# Reshaping an antibody's interface with a Flavobacterium N-acetyltransferase

The surface this antibody Fv covered on a Flavobacterium N-acetyltransferase ran from a set of strands, across a short loop, to a helix and the C-terminal tail.

Target sequence: MSTAKDTTFNVNEQQSRYELHVGEHTAIIDYIKKDDVLFMNHTEAPQALRGTGAAKKLVENALQHAANRGYKVVPNCSYVAKYITEHPEWQAVLADKTAM

Starting design: VH: QVQLTESGPGLVAPSQSLSITCTVSGFSLTTYFVHWVRQPPGKGLEWLVVIWFLGTTYYNSALKSRLSISKDNSKSQVFLKMNSLQTDDTAMYYCARENSLDYWGQGTTLTVSS VL: DIELTQSPATLSVTPGDSVSLSCRASQSISKNLHWYQQKSHESPRLLIKYASKLESGIPSRFSGSGSGTDFTLSINSVETEDFGMYFCQQSFNVLSTFGGGTKLEIK

Predicted structure:
Amino acid sequence: MSTAKDTTFNVNEQQSRYELHVGEHTAIIDYIKKDDVLFMNHTEAPQALRGTGAAKKLVENALQHAANRGYKVVPNCSYVAKYITEHPEWQAVLADKTAM
Amino acid sequence: QVQLTESGPGLVAPSQSLSITCTVSGFSLTTYFVHWVRQPPGKGLEWLVVIWFLGTTYYNSALKSRLSISKDNSKSQVFLKMNSLQTDDTAMYYCARENSLDYWGQGTTLTVSS
Amino acid sequence: DIELTQSPATLSVTPGDSVSLSCRASQSISKNLHWYQQKSHESPRLLIKYASKLESGIPSRFSGSGSGTDFTLSINSVETEDFGMYFCQQSFNVLSTFGGGTKLEIK
């Protein structure tokens, strides 16, 4: 059974995606980087990770990484968009056109 | 059950404005994107506009001067307006959910004719 | 805008044949491409999302492949219910676009 110590967040720049590895399973956010803007276009989690909080943790780590690097985010997928709606403290990471 | 339903005027004269409504159920407009797409008779699909969960809008570049989209989250309705109608705006108008357009309405026909 | 070019415009086949439909993007769109089927007098139906992900409820004879600029929808052993129009659509840009379509018709 996976534990918190089996969880690894990875920035896969070669494939332009964020990854959260939980045991043998991986959740991802695919992005496209243009200059300092990340278009987060797709979030995917295997069924084994549904309801575990893995996708939430993945989004949190991805947004934190973007903020630390001074990137702005365009949440071109509903999962990231919903997360930001539910956690308005992250609205500061949004690119200007997507803020409203 | 996710459902989208379009309603509109059917027939309008040239130079008038289109106003059509997409009524949704089974999901919230506060968490999902809604698109409008049209299809002239016997022709392909043309993407028109999207409204995002927080109200941000993006318009087809060729049509943006004539298009307006808005929504009322509490009524589960998305509104499309198009000004300065011409006969080549005659089409079936669809609303669809998400960027991968996973659910579509049945469409509403607009005929622009004198 | 990102232009999507579908080919061929028309594909005539006999049920049981296997076919491939092409969609080419004017610039790289990574895997942000989706495939739709539209039968006469019906709304389009999502078949494949993000280039290769089969939508729930779609028969496994449908599959998608490609990344970047070149994408393929494959139908293994076409059935009579598969005849109709097929469209590709990109969601790479916030300004989405459709391809011109491929008509799959009975030979």

The light chain lay mainly over the strands, around target Ile32, Asn41 and Glu44, while the heavy chain reached the Asn76 loop, the helix at Ala81 and the tail at Lys97. Numbering is sequential along each chain. All structures, and all verdicts on whether binding rose, fell or held, came from computation rather than measurement. Each candidate was built on the working design, the best so far, and compared with it.

## The central loop and its flanks

The first candidate combined heavy-chain F33L with light-chain K53L and F92Y, for a large predicted loss. Heavy-chain Phe33 had rested on target Asn76 and Ala81, light-chain Lys53 had formed a salt bridge with Glu44, and light-chain Phe92 had lain against Ile32 and Lys34. Leucine cannot keep a salt bridge, but no reliable pose emerged and no single swap could be blamed.

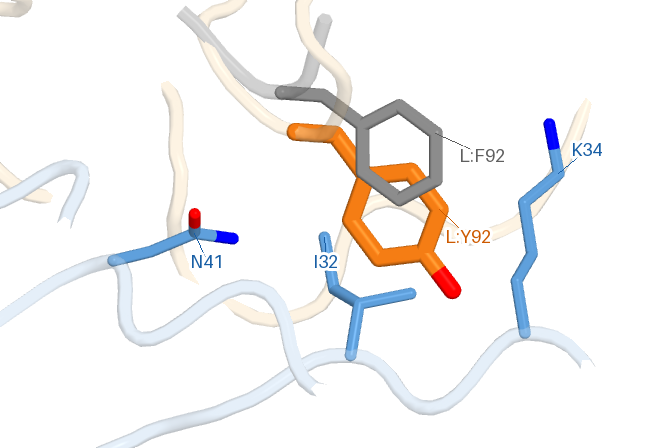
Light-chain F92Y near target Ile32, Lys34 and Asn41, with the old side chain gray, the new one orange and target residues blue. Each close-up shows one of several predicted models, with close polar atoms joined by dashes; some don't hold up in repeat predictions, and the text doesn't count them.

Heavy-chain Y58E, tried alone, brought a steep predicted loss. Tyr58 had leaned on target Lys97. Glutamate might seem a natural partner for lysine, but the complex could no longer be modelled confidently, suggesting that opposite charge was no substitute for the ring's packing.

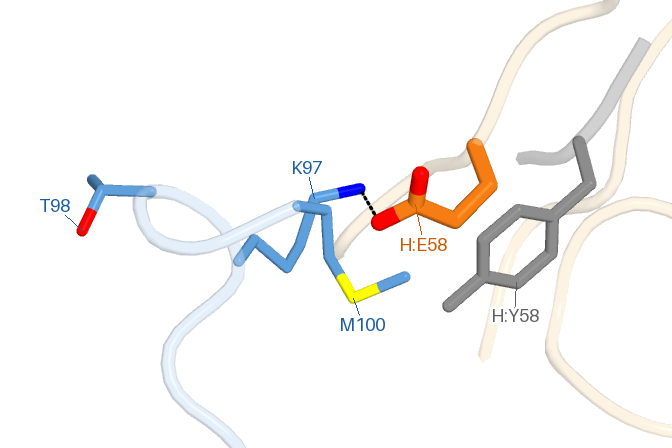
Heavy-chain Y58E beside target Lys97, Thr98 and Met100.

With heavy-chain N99H, predicted binding fell sharply. Asn99 had hydrogen-bonded to both the backbone and side chain of target Asn76. Histidine is also polar, but its bulkier ring probably could not reproduce that geometry, and the pose became uncertain.

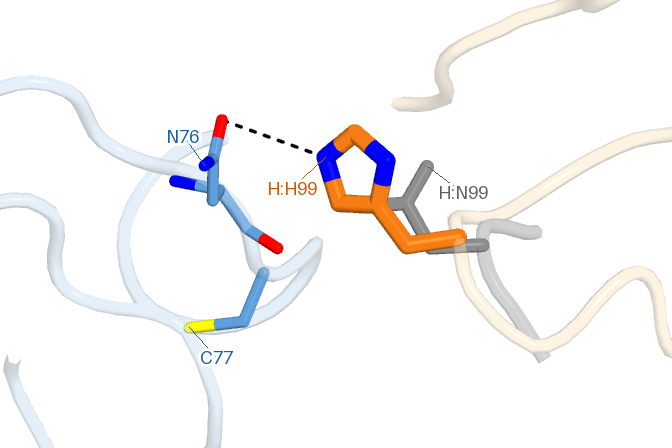
Heavy-chain N99H beside target Asn76 and Cys77.

## The strands

Heavy-chain F33I together with light-chain Y50R and V94S gave a large predicted loss. Besides removing the Phe33 ring, this replaced light-chain Tyr50, which had hydrogen-bonded to the target's Asn41 backbone and packed against His42. Val94 had only grazed target Val74. Without a dependable pose, the effects could not be separated.

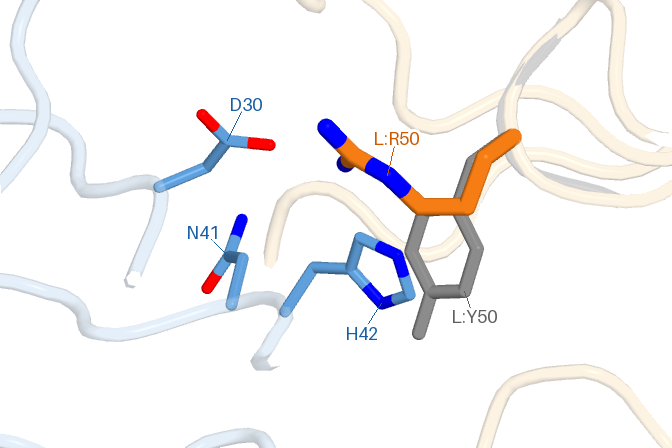
Light-chain Y50R, overlaid on the earlier design's pose, near target Asp30, Asn41 and His42.

Light-chain Y50I on its own produced a major predicted loss. Isoleucine offers neither a hydroxyl for the target's Asn41 backbone nor a flat face for His42. No convincing pose was found, and as arginine had also been in a losing candidate, the site plausibly needed tyrosine's combination of the two.

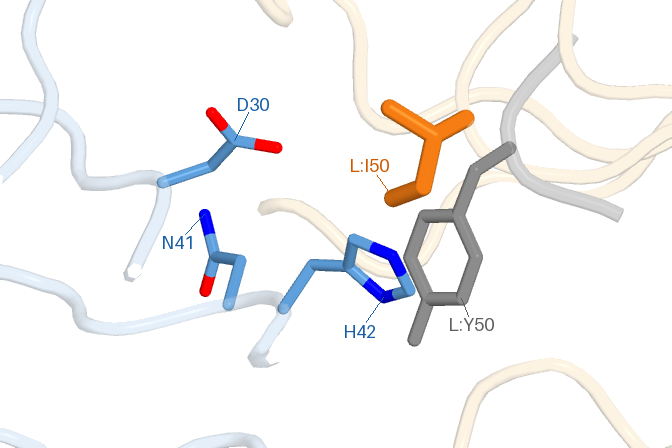
Light-chain Y50I near target Asp30, Asn41 and His42.

## The helix and the tail

Heavy-chain Y32F, F33Y and Y58K came next, and the predicted loss was large. Tyr32 had merely brushed target Ser78. The other swaps added a hydroxyl near Asn76 and Ala81 and put a positive charge where Tyr58 had met Lys97. Either might have been unwelcome, but the pose was too uncertain to tell.

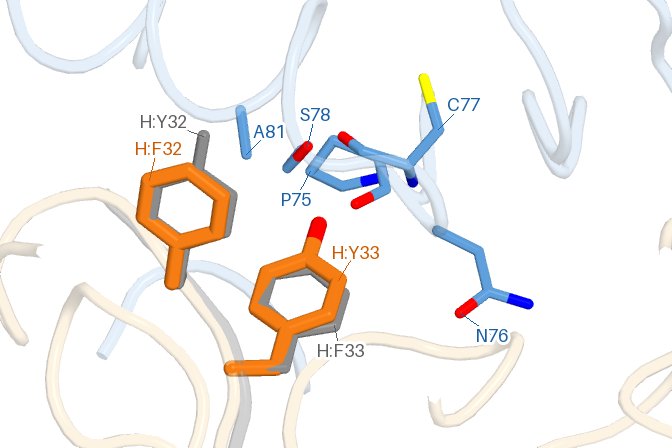
Heavy-chain F33Y and Y32F, overlaid on the earlier design's pose, with target Pro75, Asn76, Cys77, Ser78 and Ala81.

A candidate carrying heavy-chain L54F, Y58S and E98D also showed a severe predicted loss. Leu54 had made no steady contact, serine removed the ring from target Lys97, and aspartate shortened the side chain that had hydrogen-bonded to Ser78. No trustworthy pose remained to show which mattered.

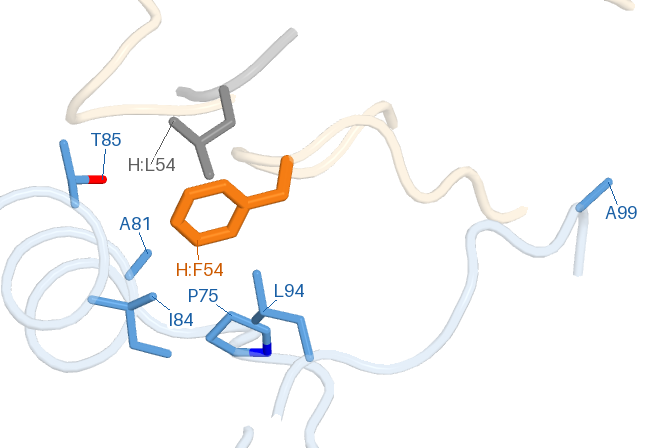
Heavy-chain L54F with target Pro75, Ala81, Ile84, Thr85, Leu94 and Ala99.

Heavy-chain W52L, F53L and T56N yielded a clear predicted gain. Trp52 had covered target Val74, Pro75 and Asn76, whereas Leu52 met only Asn76. Leu53 kept Ala81 and added Ser78. Thr56 had hardly reached Lys97, but Asn56 packed against it and hydrogen-bonded to its backbone.

The pose shifted, bringing heavy-chain Leu54 onto target Ile84 and Leu94 and moving Phe33 from Ala81 to Ser78. Heavy-chain Thr31 left Lys82, and Tyr58 left Lys97. Smaller side chains may have let this antibody loop settle closer, although the credit belonged to the three swaps jointly. All were carried into the working design.

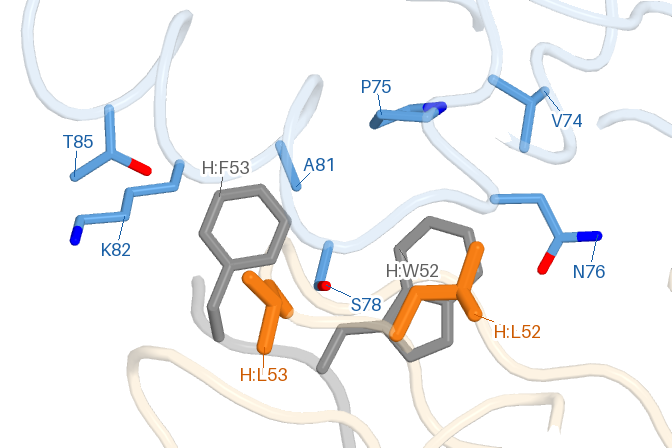
Heavy-chain W52L and F53L with target Val74, Pro75, Asn76, Ser78, Ala81, Lys82 and Thr85.

Light-chain V94Q then delivered a large predicted gain. Val94 had by now been packing against target Phe39 and Asn76, while glutamine only skimmed those residues, Val74, Thr98 and Ala99. Such faint contacts did not explain the gain, which may have come from another shift in pose. Heavy-chain Leu52 moved from Asn76 to Met100, Leu53 from Ser78 to Lys82, and Phe33 from Asn76 to Ala81. Gln94 joined the working design.

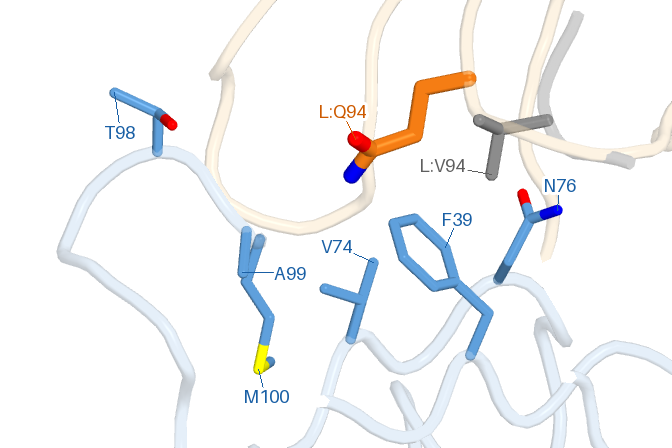
Light-chain V94Q among target Phe39, Val74, Asn76, Thr98, Ala99 and Met100.

Combining heavy-chain L53F and E98S with light-chain F92L led to a large predicted loss. Leu53 had fitted against target Ala81 and Lys82, Glu98 had bonded to Ser78, and Phe92 had covered Ile32. The restored ring may have crowded the helix, or serine may have fallen short of Ser78, but the model settled on no reliable arrangement.

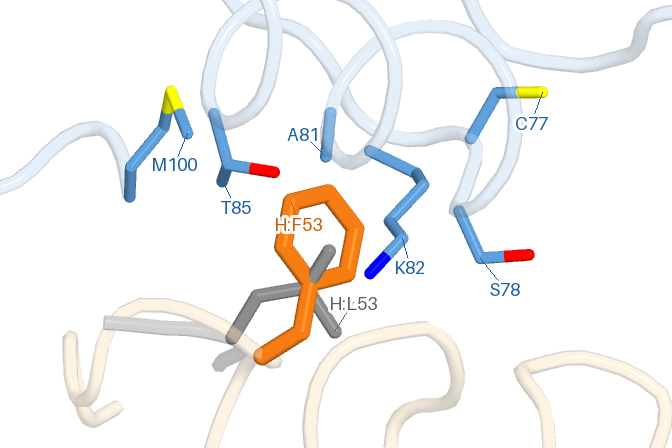
Heavy-chain L53F, overlaid on the earlier design's pose, with target Cys77, Ser78, Ala81, Lys82, Thr85 and Met100.

For heavy-chain T31D, T57A and E98N, the result was a deep predicted loss, again without a credible pose. Thr31 had only grazed target Ser78 and Lys82, and Thr57 had no steady contact. Glu98's hydrogen bond to Ser78 was therefore the main suspect. Aspartate, serine and asparagine are all shorter than glutamate and had all appeared in losing candidates, though never alone.

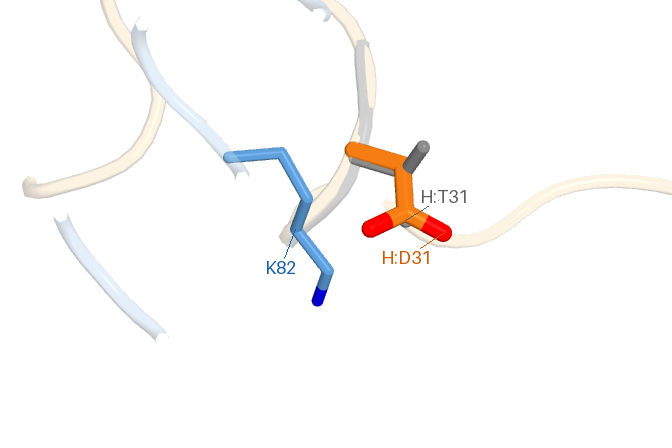
Heavy-chain T31D, overlaid on the earlier design's pose, near target Lys82.

## Between the strands and the tail

Heavy-chain Y58R with light-chain N32S and N93Y left predicted binding about level. Tyr58 had been packing on target Thr98 and hydrogen-bonding to its side chain and backbone, and arginine kept only the backbone bond. Ser32 gave up Asn32's hydrogen bond to Asn41, while Tyr93 kept Phe39 and added Lys34.

Elsewhere, light-chain Gln94 gained a bond to the Ala99 backbone, while backbone bonds were lost between heavy-chain Asn56 and Lys97 and between light-chain Phe92 and Asn41. These changes apparently balanced, and the working design stood.

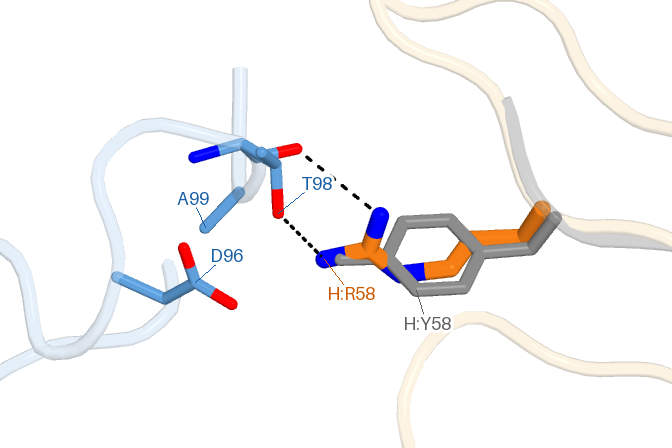
Heavy-chain Y58R near target Asp96, Thr98 and Ala99.

Tested singly, light-chain F92L made little predicted difference and was not adopted. Like phenylalanine, leucine covered target Ile32 and bonded to Asn41 through its backbone, and it added a backbone bond to Asn76. A ring thus seemed unnecessary, which pointed to the heavy-chain swaps in the earlier loss involving F92L.

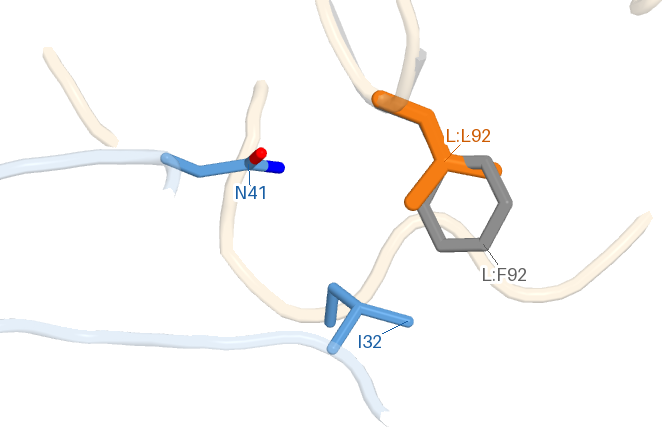
Light-chain F92L beside target Ile32 and Asn41.

Light-chain Q94W caused a large predicted loss. Glutamine had sat lightly between target Phe39, the Asn76 loop and the tail. The rigid indole was probably too bulky for that space, although no firm pose was available to confirm it.

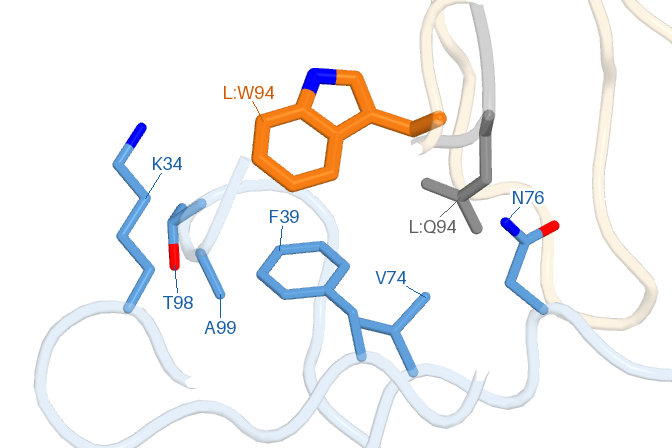
Light-chain Q94W among target Lys34, Phe39, Val74, Asn76, Thr98 and Ala99.

After heavy-chain N56I, predicted binding dropped steeply. Asn56 had hydrogen-bonded to the backbone of target Lys97 and Met100, made a further bond to Met100 through its own backbone, and packed on Thr98 and Met100. Isoleucine retained only the Met100 packing. The pose shifted, with heavy-chain Leu52 leaving Met100 for Asn76, Leu54 losing Thr85 and Phe33 losing Ala81. The amide therefore appeared to anchor the tail.

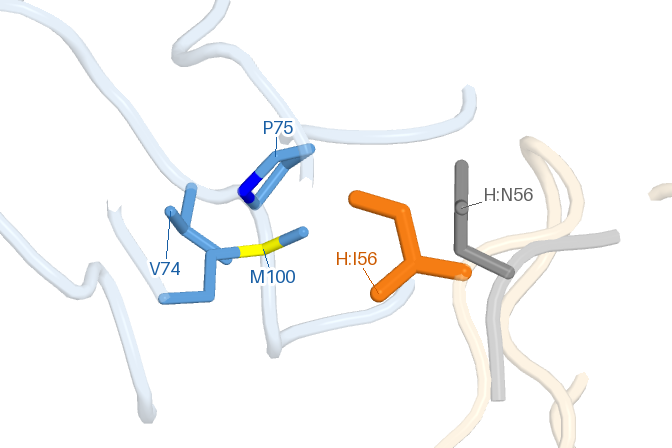
Heavy-chain N56I, with the old binder overlaid on the new pose, near target Val74, Pro75 and Met100.

## What the target wants

The best design carried heavy-chain W52L, F53L and T56N and light-chain V94Q. It showed a large predicted gain over the start and a confidently modelled interface.

Final design: VH: QVQLTESGPGLVAPSQSLSITCTVSGFSLTTYFVHWVRQPPGKGLEWLVVILLLGNTYYNSALKSRLSISKDNSKSQVFLKMNSLQTDDTAMYYCARENSLDYWGQGTTLTVSS VL: DIELTQSPATLSVTPGDSVSLSCRASQSISKNLHWYQQKSHESPRLLIKYASKLESGIPSRFSGSGSGTDFTLSINSVETEDFGMYFCQQSFNQLSTFGGGTKLEIK

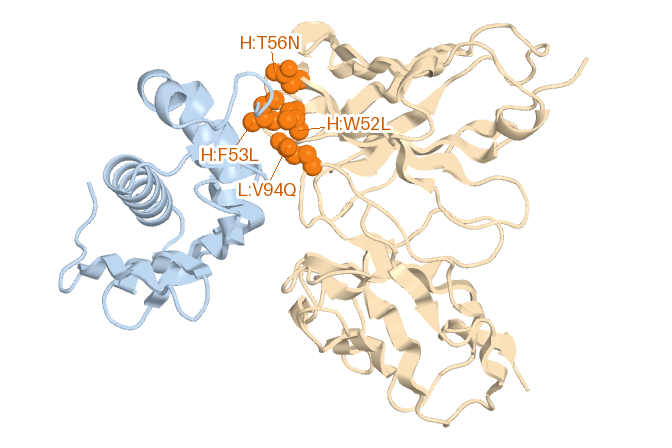
The whole final complex, with the target pale blue, the binder pale orange and side chains that differ from the start as orange spheres.

On the heavy chain, the predictions favored amides at Asn99 and Asn56, bonding to target Asn76 and the tail backbone. Leucines at 52 to 54 lined the helix and Met100, and Tyr58 held Thr98. Phe33 and Glu98 seemed worth keeping against the helix, though neither was changed alone.

On the light chain, they favored Tyr50 at target Asn41 and His42, a hydrophobic phenylalanine or leucine at 92 over Ile32, and flexible, polar glutamine at 94. Lys53's salt bridge to Glu44 persisted, but was never tested separately.

The predictions argued against replacing the hydrogen-bonding side chains at heavy-chain 56 or light-chain 50 with isoleucine, and against histidine at heavy-chain 99, glutamate at heavy-chain 58 or tryptophan at light-chain 94. Overall, they favored moderately sized hydrophobic side chains around well-placed hydrogen bonds.